The target is an MSP domain-containing protein from nematodes of the Strongyloidea, and the sequence shown may be a single domain of it. The site lies mostly on β-strands, which present a tryptophan, an arginine and two histidines to an antibody Fv.

Target sequence: MDGVVCFQNPRLPLLIKSGVTRHWMSNLSDRALNYKLTLENPDSCFSIDPGQISGEIPAHGHISIIITRKPGVGKEDKLTIEYTGELTGKTVVRMVPVA

Starting Fv: VH: QVQLQESGAELVRPGASVKLSCKASGYTFTTNYMNWVKQRPGQGLEWIGNINLVRGYANYNQKFKDKATLTVDKSSNTAYIQLSSPTSEDSAVYYCTREYDSVMYWGQGTTLTVSA VL: DIQLTQSPALMSASPGEKVTMTCSASSSVTAIYWYQQKPRSSPKPWIYLTSNLASGVPARFSGSGSGTSYSLTISSMEAEDAATYYCQQDKSNTLTFGGGTKLELK

All structures and outcomes here come from computational prediction, not measurement, and real binding may differ. Numbering is sequential along each chain. Binder residues are marked heavy or light, and unmarked residues belong to the target. Each trial modifies the parent, the best design so far.

## Trial 1: heavy Tyr57Gly

Heavy Tyr57, in CDR-H2, rests against the target's His60. Applied to this binder, heavy Tyr57Gly is predicted to benefit binding, and the variant becomes the parent. Glycine only grazes His60, but heavy Asn59 now hydrogen-bonds to that residue's backbone and heavy Met104 meets Trp24. Removing the ring may let the interface settle differently, although a few other contacts are lost.

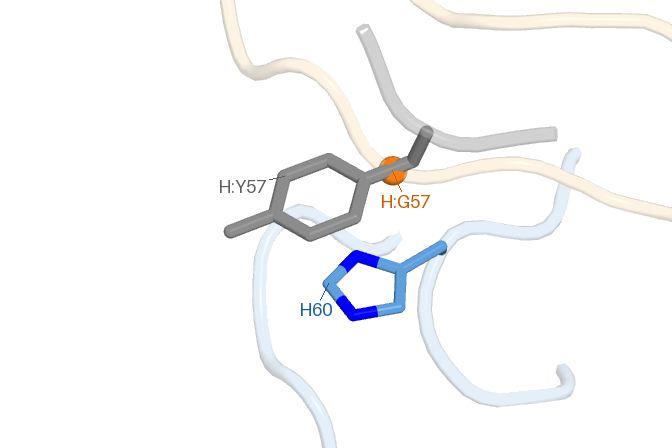
Heavy Tyr57Gly beside His60, with the old side chain gray, the new residue orange and the target blue. Throughout, dashed lines are the polar contacts of just the one model drawn; the text goes by what most predictions agree on, which may be fewer bonds.

## Trial 2: light Asp90Glu

Light Asp90, in CDR-L3, forms a salt bridge with Arg22 and hydrogen bonds with Trp24 and Ser64. The glutamate variant is likely to bind far less avidly than the parent. The salt bridge survives, but the Trp24 bond and one Ser64 bond do not, suggesting that the extra methylene misplaces the carboxylate.

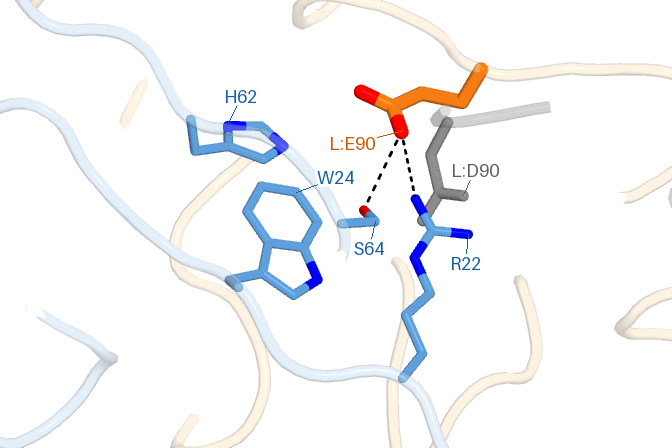
Light Asp90Glu with target Arg22, Trp24, His62 and Ser64.

## Trial 3: heavy Tyr33His and light Asn52Lys

Heavy Tyr33, in CDR-H1, touches Trp24 and His62 and hydrogen-bonds to Ser26 and the His60 backbone; light Asn52, in CDR-L2, has no steady contact. The double variant outperforms the parent in predicted binding, and both substitutions are carried forward. The histidine keeps only the Trp24 contact, while the lysine hydrogen-bonds to the Val20 backbone. Either the smaller ring or the lysine's longer reach could be responsible.

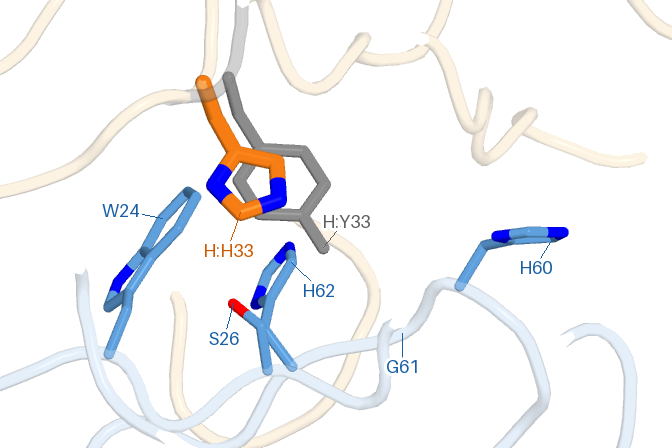
Heavy Tyr33His with target Trp24, Ser26, His60 and His62.

## Trial 4: light Asp90Glu

In the new parent, light Asp90 still links Arg22, Trp24 and Ser64. Against this reference, light Asp90Glu is computed to be far worse. The variant cannot be placed reliably on the target, so its contacts are unknown, but side-chain length again seems to matter.

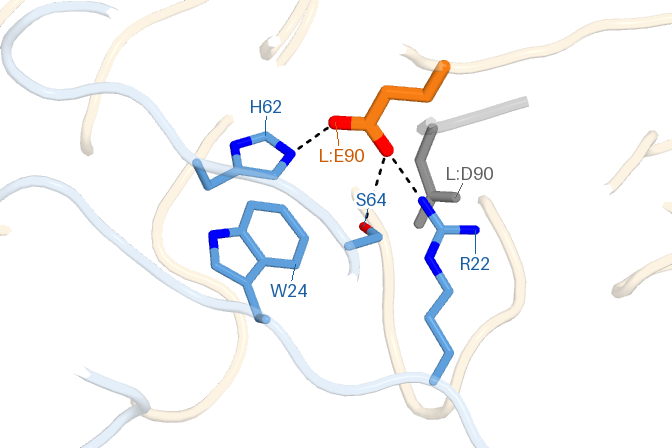
Light Asp90Glu in the new parent, with target Arg22, Trp24, His62 and Ser64.

## Trial 5: light Asn93Gly

Light Asn93, in CDR-L3, lies against Pro58 and hydrogen-bonds to His62 through both side chain and backbone. Substituting glycine is predicted to be detrimental to binding. Only the backbone-to-backbone bond remains, so the side chain probably helps secure this loop against the strand.

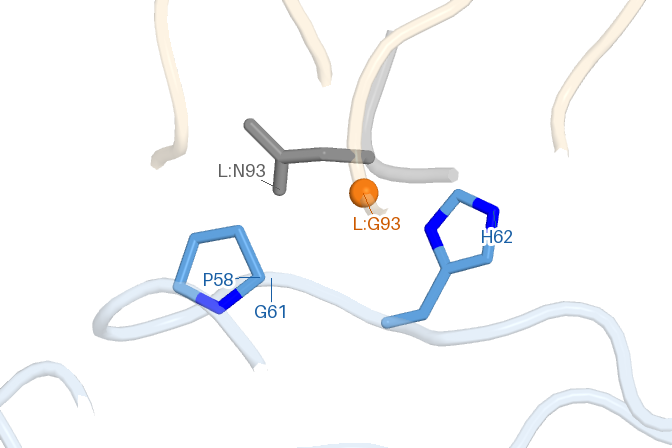
Light Asn93Gly with target Pro58, Gly61 and His62.

## Trial 6: heavy Asn50Pro and light Leu95Arg

Heavy Asn50, in CDR-H2, hydrogen-bonds to His62, and light Leu95, in CDR-L3, leans on Trp24. The double variant is expected to bind less avidly than the parent. Proline gives up the hydrogen bond. Arginine keeps the Trp24 contact and bonds to Ser64, but brings positive charge near Arg22. The lost bond, repulsion or both may be at fault.

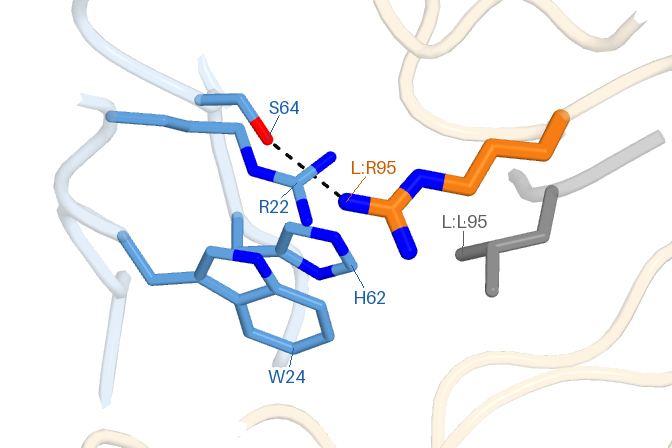
Light Leu95Arg with target Arg22, Trp24, His62 and Ser64.

## Trial 7: heavy Ser102Arg

Heavy Ser102, in CDR-H3, just brushes Arg22. In modelled binding, the arginine variant falls far short of the parent. The new side chain reaches Thr21, while heavy Asn50 loses its bond to His62. A large cation may be poorly accommodated so near Arg22.

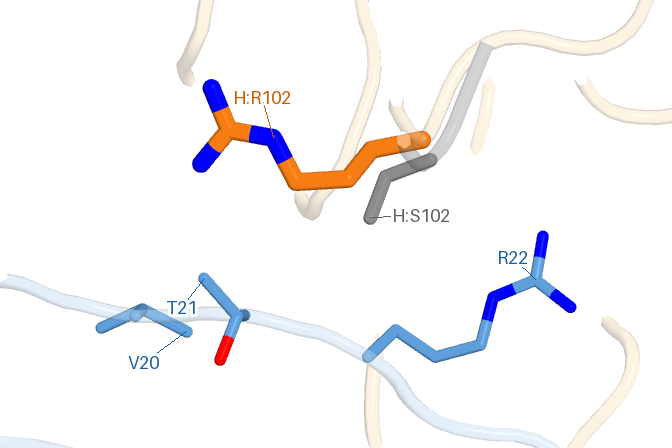
Heavy Ser102Arg with target Val20, Thr21 and Arg22.

## Trial 8: heavy Ala58His

Heavy Ala58, in CDR-H2, makes marginal contact with His60. Set against the parent, heavy Ala58His is predicted to be much worse. Histidine engages His60 no more than alanine does, and heavy Asn50 and light Asn93 each lose a bond to His62. The added bulk perhaps shifts the neighbouring loops.

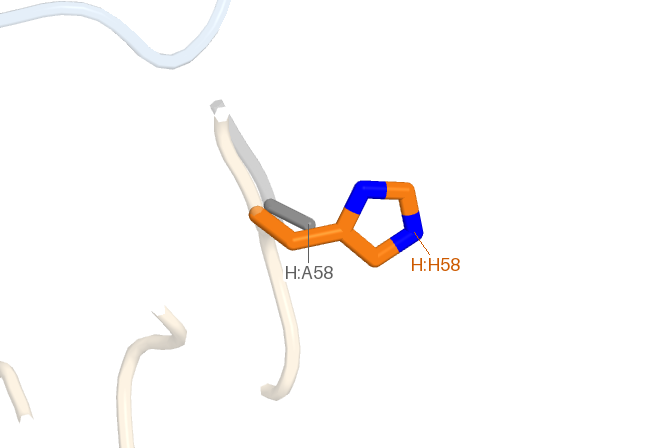
Heavy Ala58His, with no target residue near enough to draw.

## Trial 9: light Leu95Val

Light Leu95 contacts Trp24, and valine shortens it while keeping it nonpolar. The substitution is predicted to weaken binding. Valine makes no steady contact with the target, probably because it cannot reach the indole.

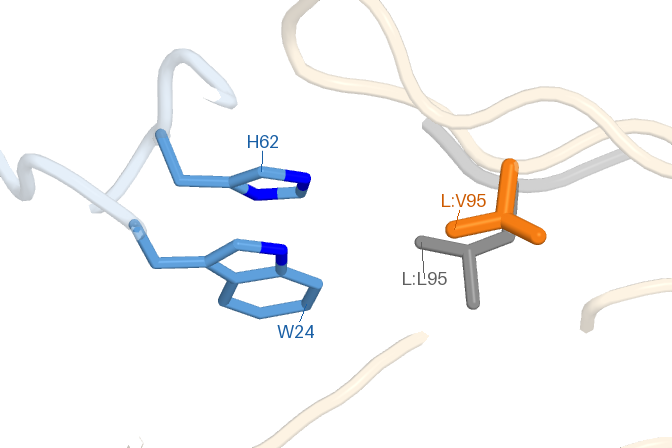
Light Leu95Val with target Trp24 and His62.

## Trial 10: heavy Tyr27Phe and heavy Gly57Tyr

Heavy Tyr27, in CDR-H1, has no lasting target contact, and heavy Gly57 skims His60. This variant is likely to bind much less avidly than the parent. The restored tyrosine rests on His60 again, while heavy His33 trades Trp24 for His62. The result agrees with the first trial in disfavouring this ring, though the phenylalanine may contribute.

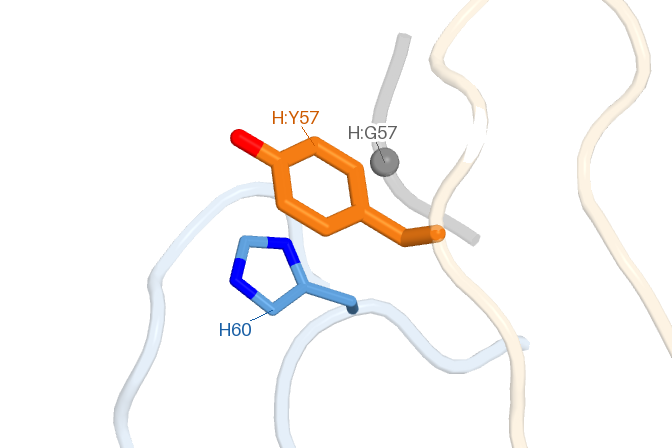
Heavy Gly57Tyr with target His60.

## Trial 11: heavy Tyr27Glu and heavy Ser102Gly

Heavy Tyr27 has no steady partner on the target, and heavy Ser102 only glances off Arg22. The double variant's computed binding greatly underperforms the parent's. Neither new residue gains a contact, and bonds to Trp24 and His62 are lost elsewhere. Either substitution might alter loop shape, but their direct contacts do not explain the drop.

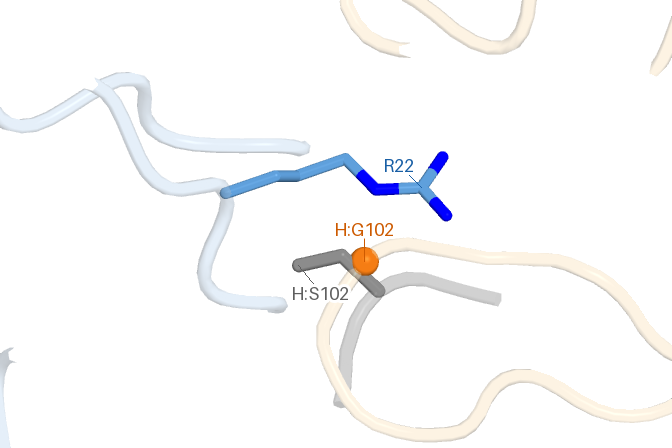
Heavy Ser102Gly with target Arg22.

## Trial 12: light Leu95Phe

An aromatic ring replaces light Leu95 where it meets Trp24. Relative to the parent, predicted binding is far worse. Phenylalanine still touches Trp24, but light Asp90 loses its bond to that residue, and light Lys91 its backbone bond to Ser64. The ring probably crowds this polar network.

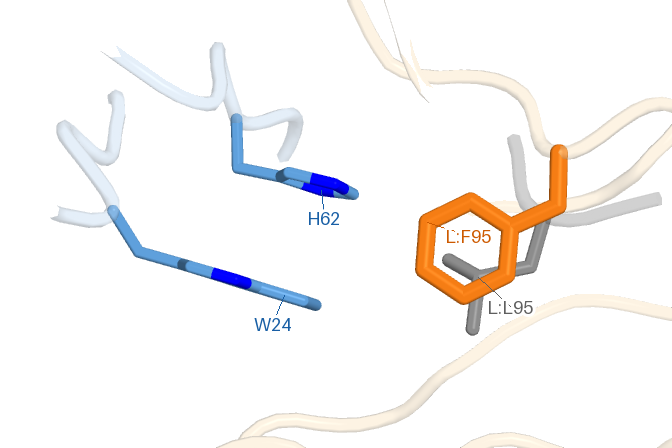
Light Leu95Phe with target Trp24 and His62.

## Trial 13: heavy Asn50Tyr

Heavy Asn50 meets the target only by hydrogen-bonding to His62. Heavy Asn50Tyr is predicted to improve binding, and the variant becomes the parent. Tyrosine lies against Trp24 and His62 and bonds to both the side chain and backbone of His62; elsewhere, light Ser92 gains contact with Ile63. The likely advantage is added packing without loss of a polar group.

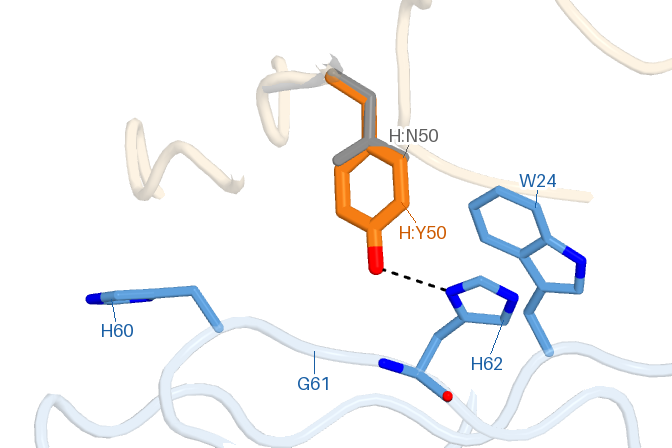
Heavy Asn50Tyr with target Trp24, His60, Gly61 and His62.

## Trial 14: heavy Tyr50Phe

This substitution removes only the hydroxyl of heavy Tyr50, which engages Trp24 and His62. The variant is expected to bind far less avidly than the parent. Phenylalanine loses both partners and touches Gly61 instead, suggesting that the hydroxyl's hydrogen bonds also position the ring.

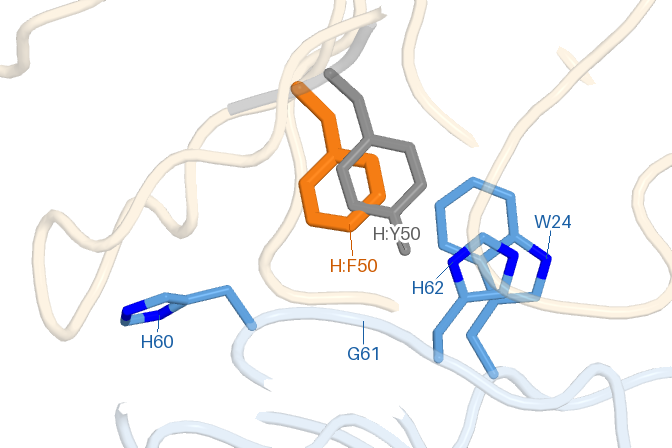
Heavy Tyr50Phe with target Trp24, His60, Gly61 and His62.

## Trial 15: light Tyr33Phe

Light Tyr33, in CDR-L1, hydrogen-bonds to Arg22. The phenylalanine variant's predicted binding parallels that of the parent, which is retained. The bond disappears, leaving faint contact. It may be dispensable because Arg22 still pairs with heavy Glu99 and light Asp90.

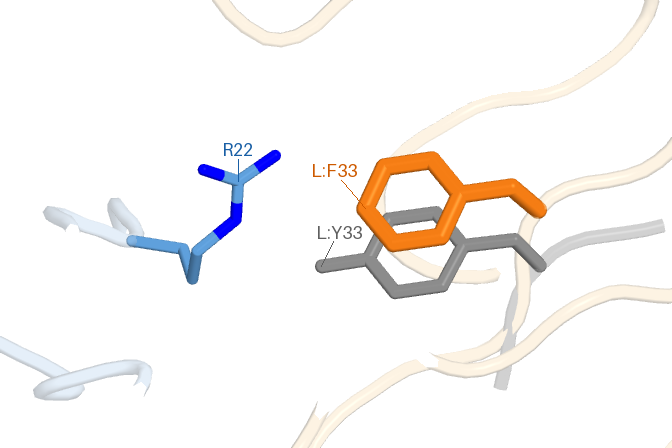
Light Tyr33Phe with target Arg22.

## Trial 16: heavy Phe29Tyr

Heavy Phe29, in CDR-H1, bonds to Gln8 through its backbone. Heavy Phe29Tyr is computed to be about equivalent to the parent and is not adopted. Tyrosine scarcely meets Gln8, and heavy Asn32 also loses a bond to it, so these bonds appear to contribute little.

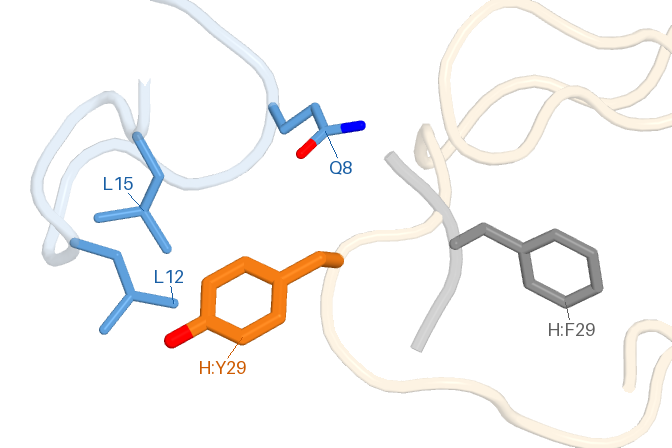
Heavy Phe29Tyr, with the old binder laid onto the new pose, beside target Gln8, Leu12 and Leu15.

## Trial 17: light Lys91Gly

Light Lys91, in CDR-L3, shares a backbone-to-backbone hydrogen bond with Ser64. Glycine here is predicted to be detrimental to binding. That bond persists, but light Ser92 loses contact with Ile63, possibly because glycine loosens the loop.

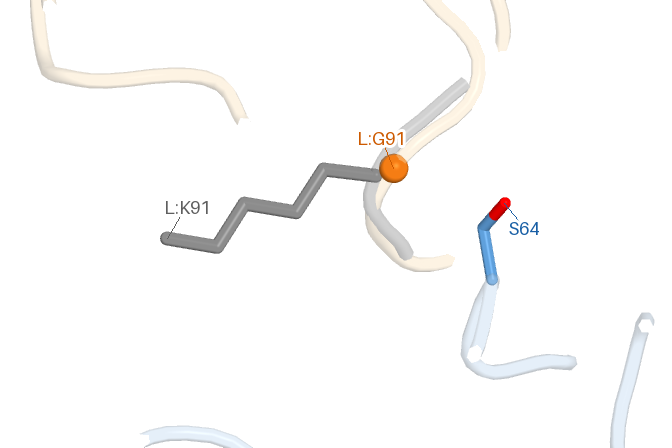
Light Lys91Gly with target Ser64.

## The resulting design

The best design is that of trial 13, carrying heavy Tyr33His, heavy Asn50Tyr, heavy Tyr57Gly and light Asn52Lys. It is predicted to bind far better than the starting Fv, with a confidently modelled interface.

Final Fv: VH: QVQLQESGAELVRPGASVKLSCKASGYTFTTNHMNWVKQRPGQGLEWIGYINLVRGGANYNQKFKDKATLTVDKSSNTAYIQLSSPTSEDSAVYYCTREYDSVMYWGQGTTLTVSA VL: DIQLTQSPALMSASPGEKVTMTCSASSSVTAIYWYQQKPRSSPKPWIYLTSKLASGVPARFSGSGSGTSYSLTISSMEAEDAATYYCQQDKSNTLTFGGGTKLELK

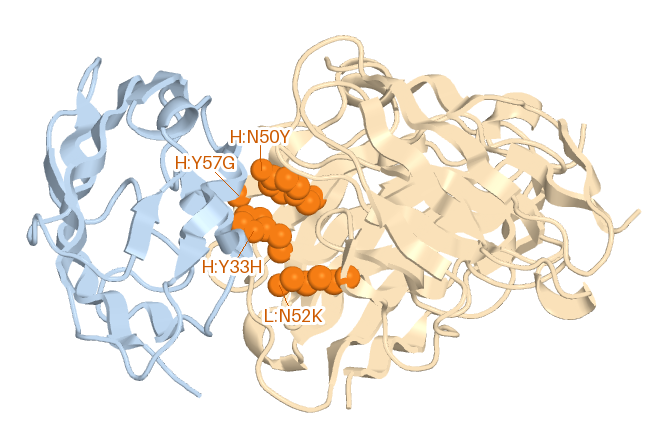
The final complex, with the target pale blue, the binder pale orange and side chains that differ from the start as orange spheres.

## What the target asks of a binder

The modelled interface centres on Arg22, Trp24, His62 and Ser64. The predictions favour a short carboxylate at light 90 to link these residues, tyrosine at heavy 50 to combine packing with hydrogen bonding, leucine at light 95 against Trp24, and asparagine at light 93 beside His62. Heavy Glu99 and heavy Asp101 pair with Arg22 and Lys17 respectively, though neither is tested. Glycine is preferred to tyrosine at heavy 57, and heavy His33 and light Lys52 are supported only as a pair.

The predictions disfavour lengthening light Asp90, removing the hydroxyl of heavy Tyr50, resizing light Leu95, and placing glycine at light 91 or light 93. They also argue against histidine at heavy 58 and arginine at heavy 102, where the small original residues fare much better despite hardly meeting the target.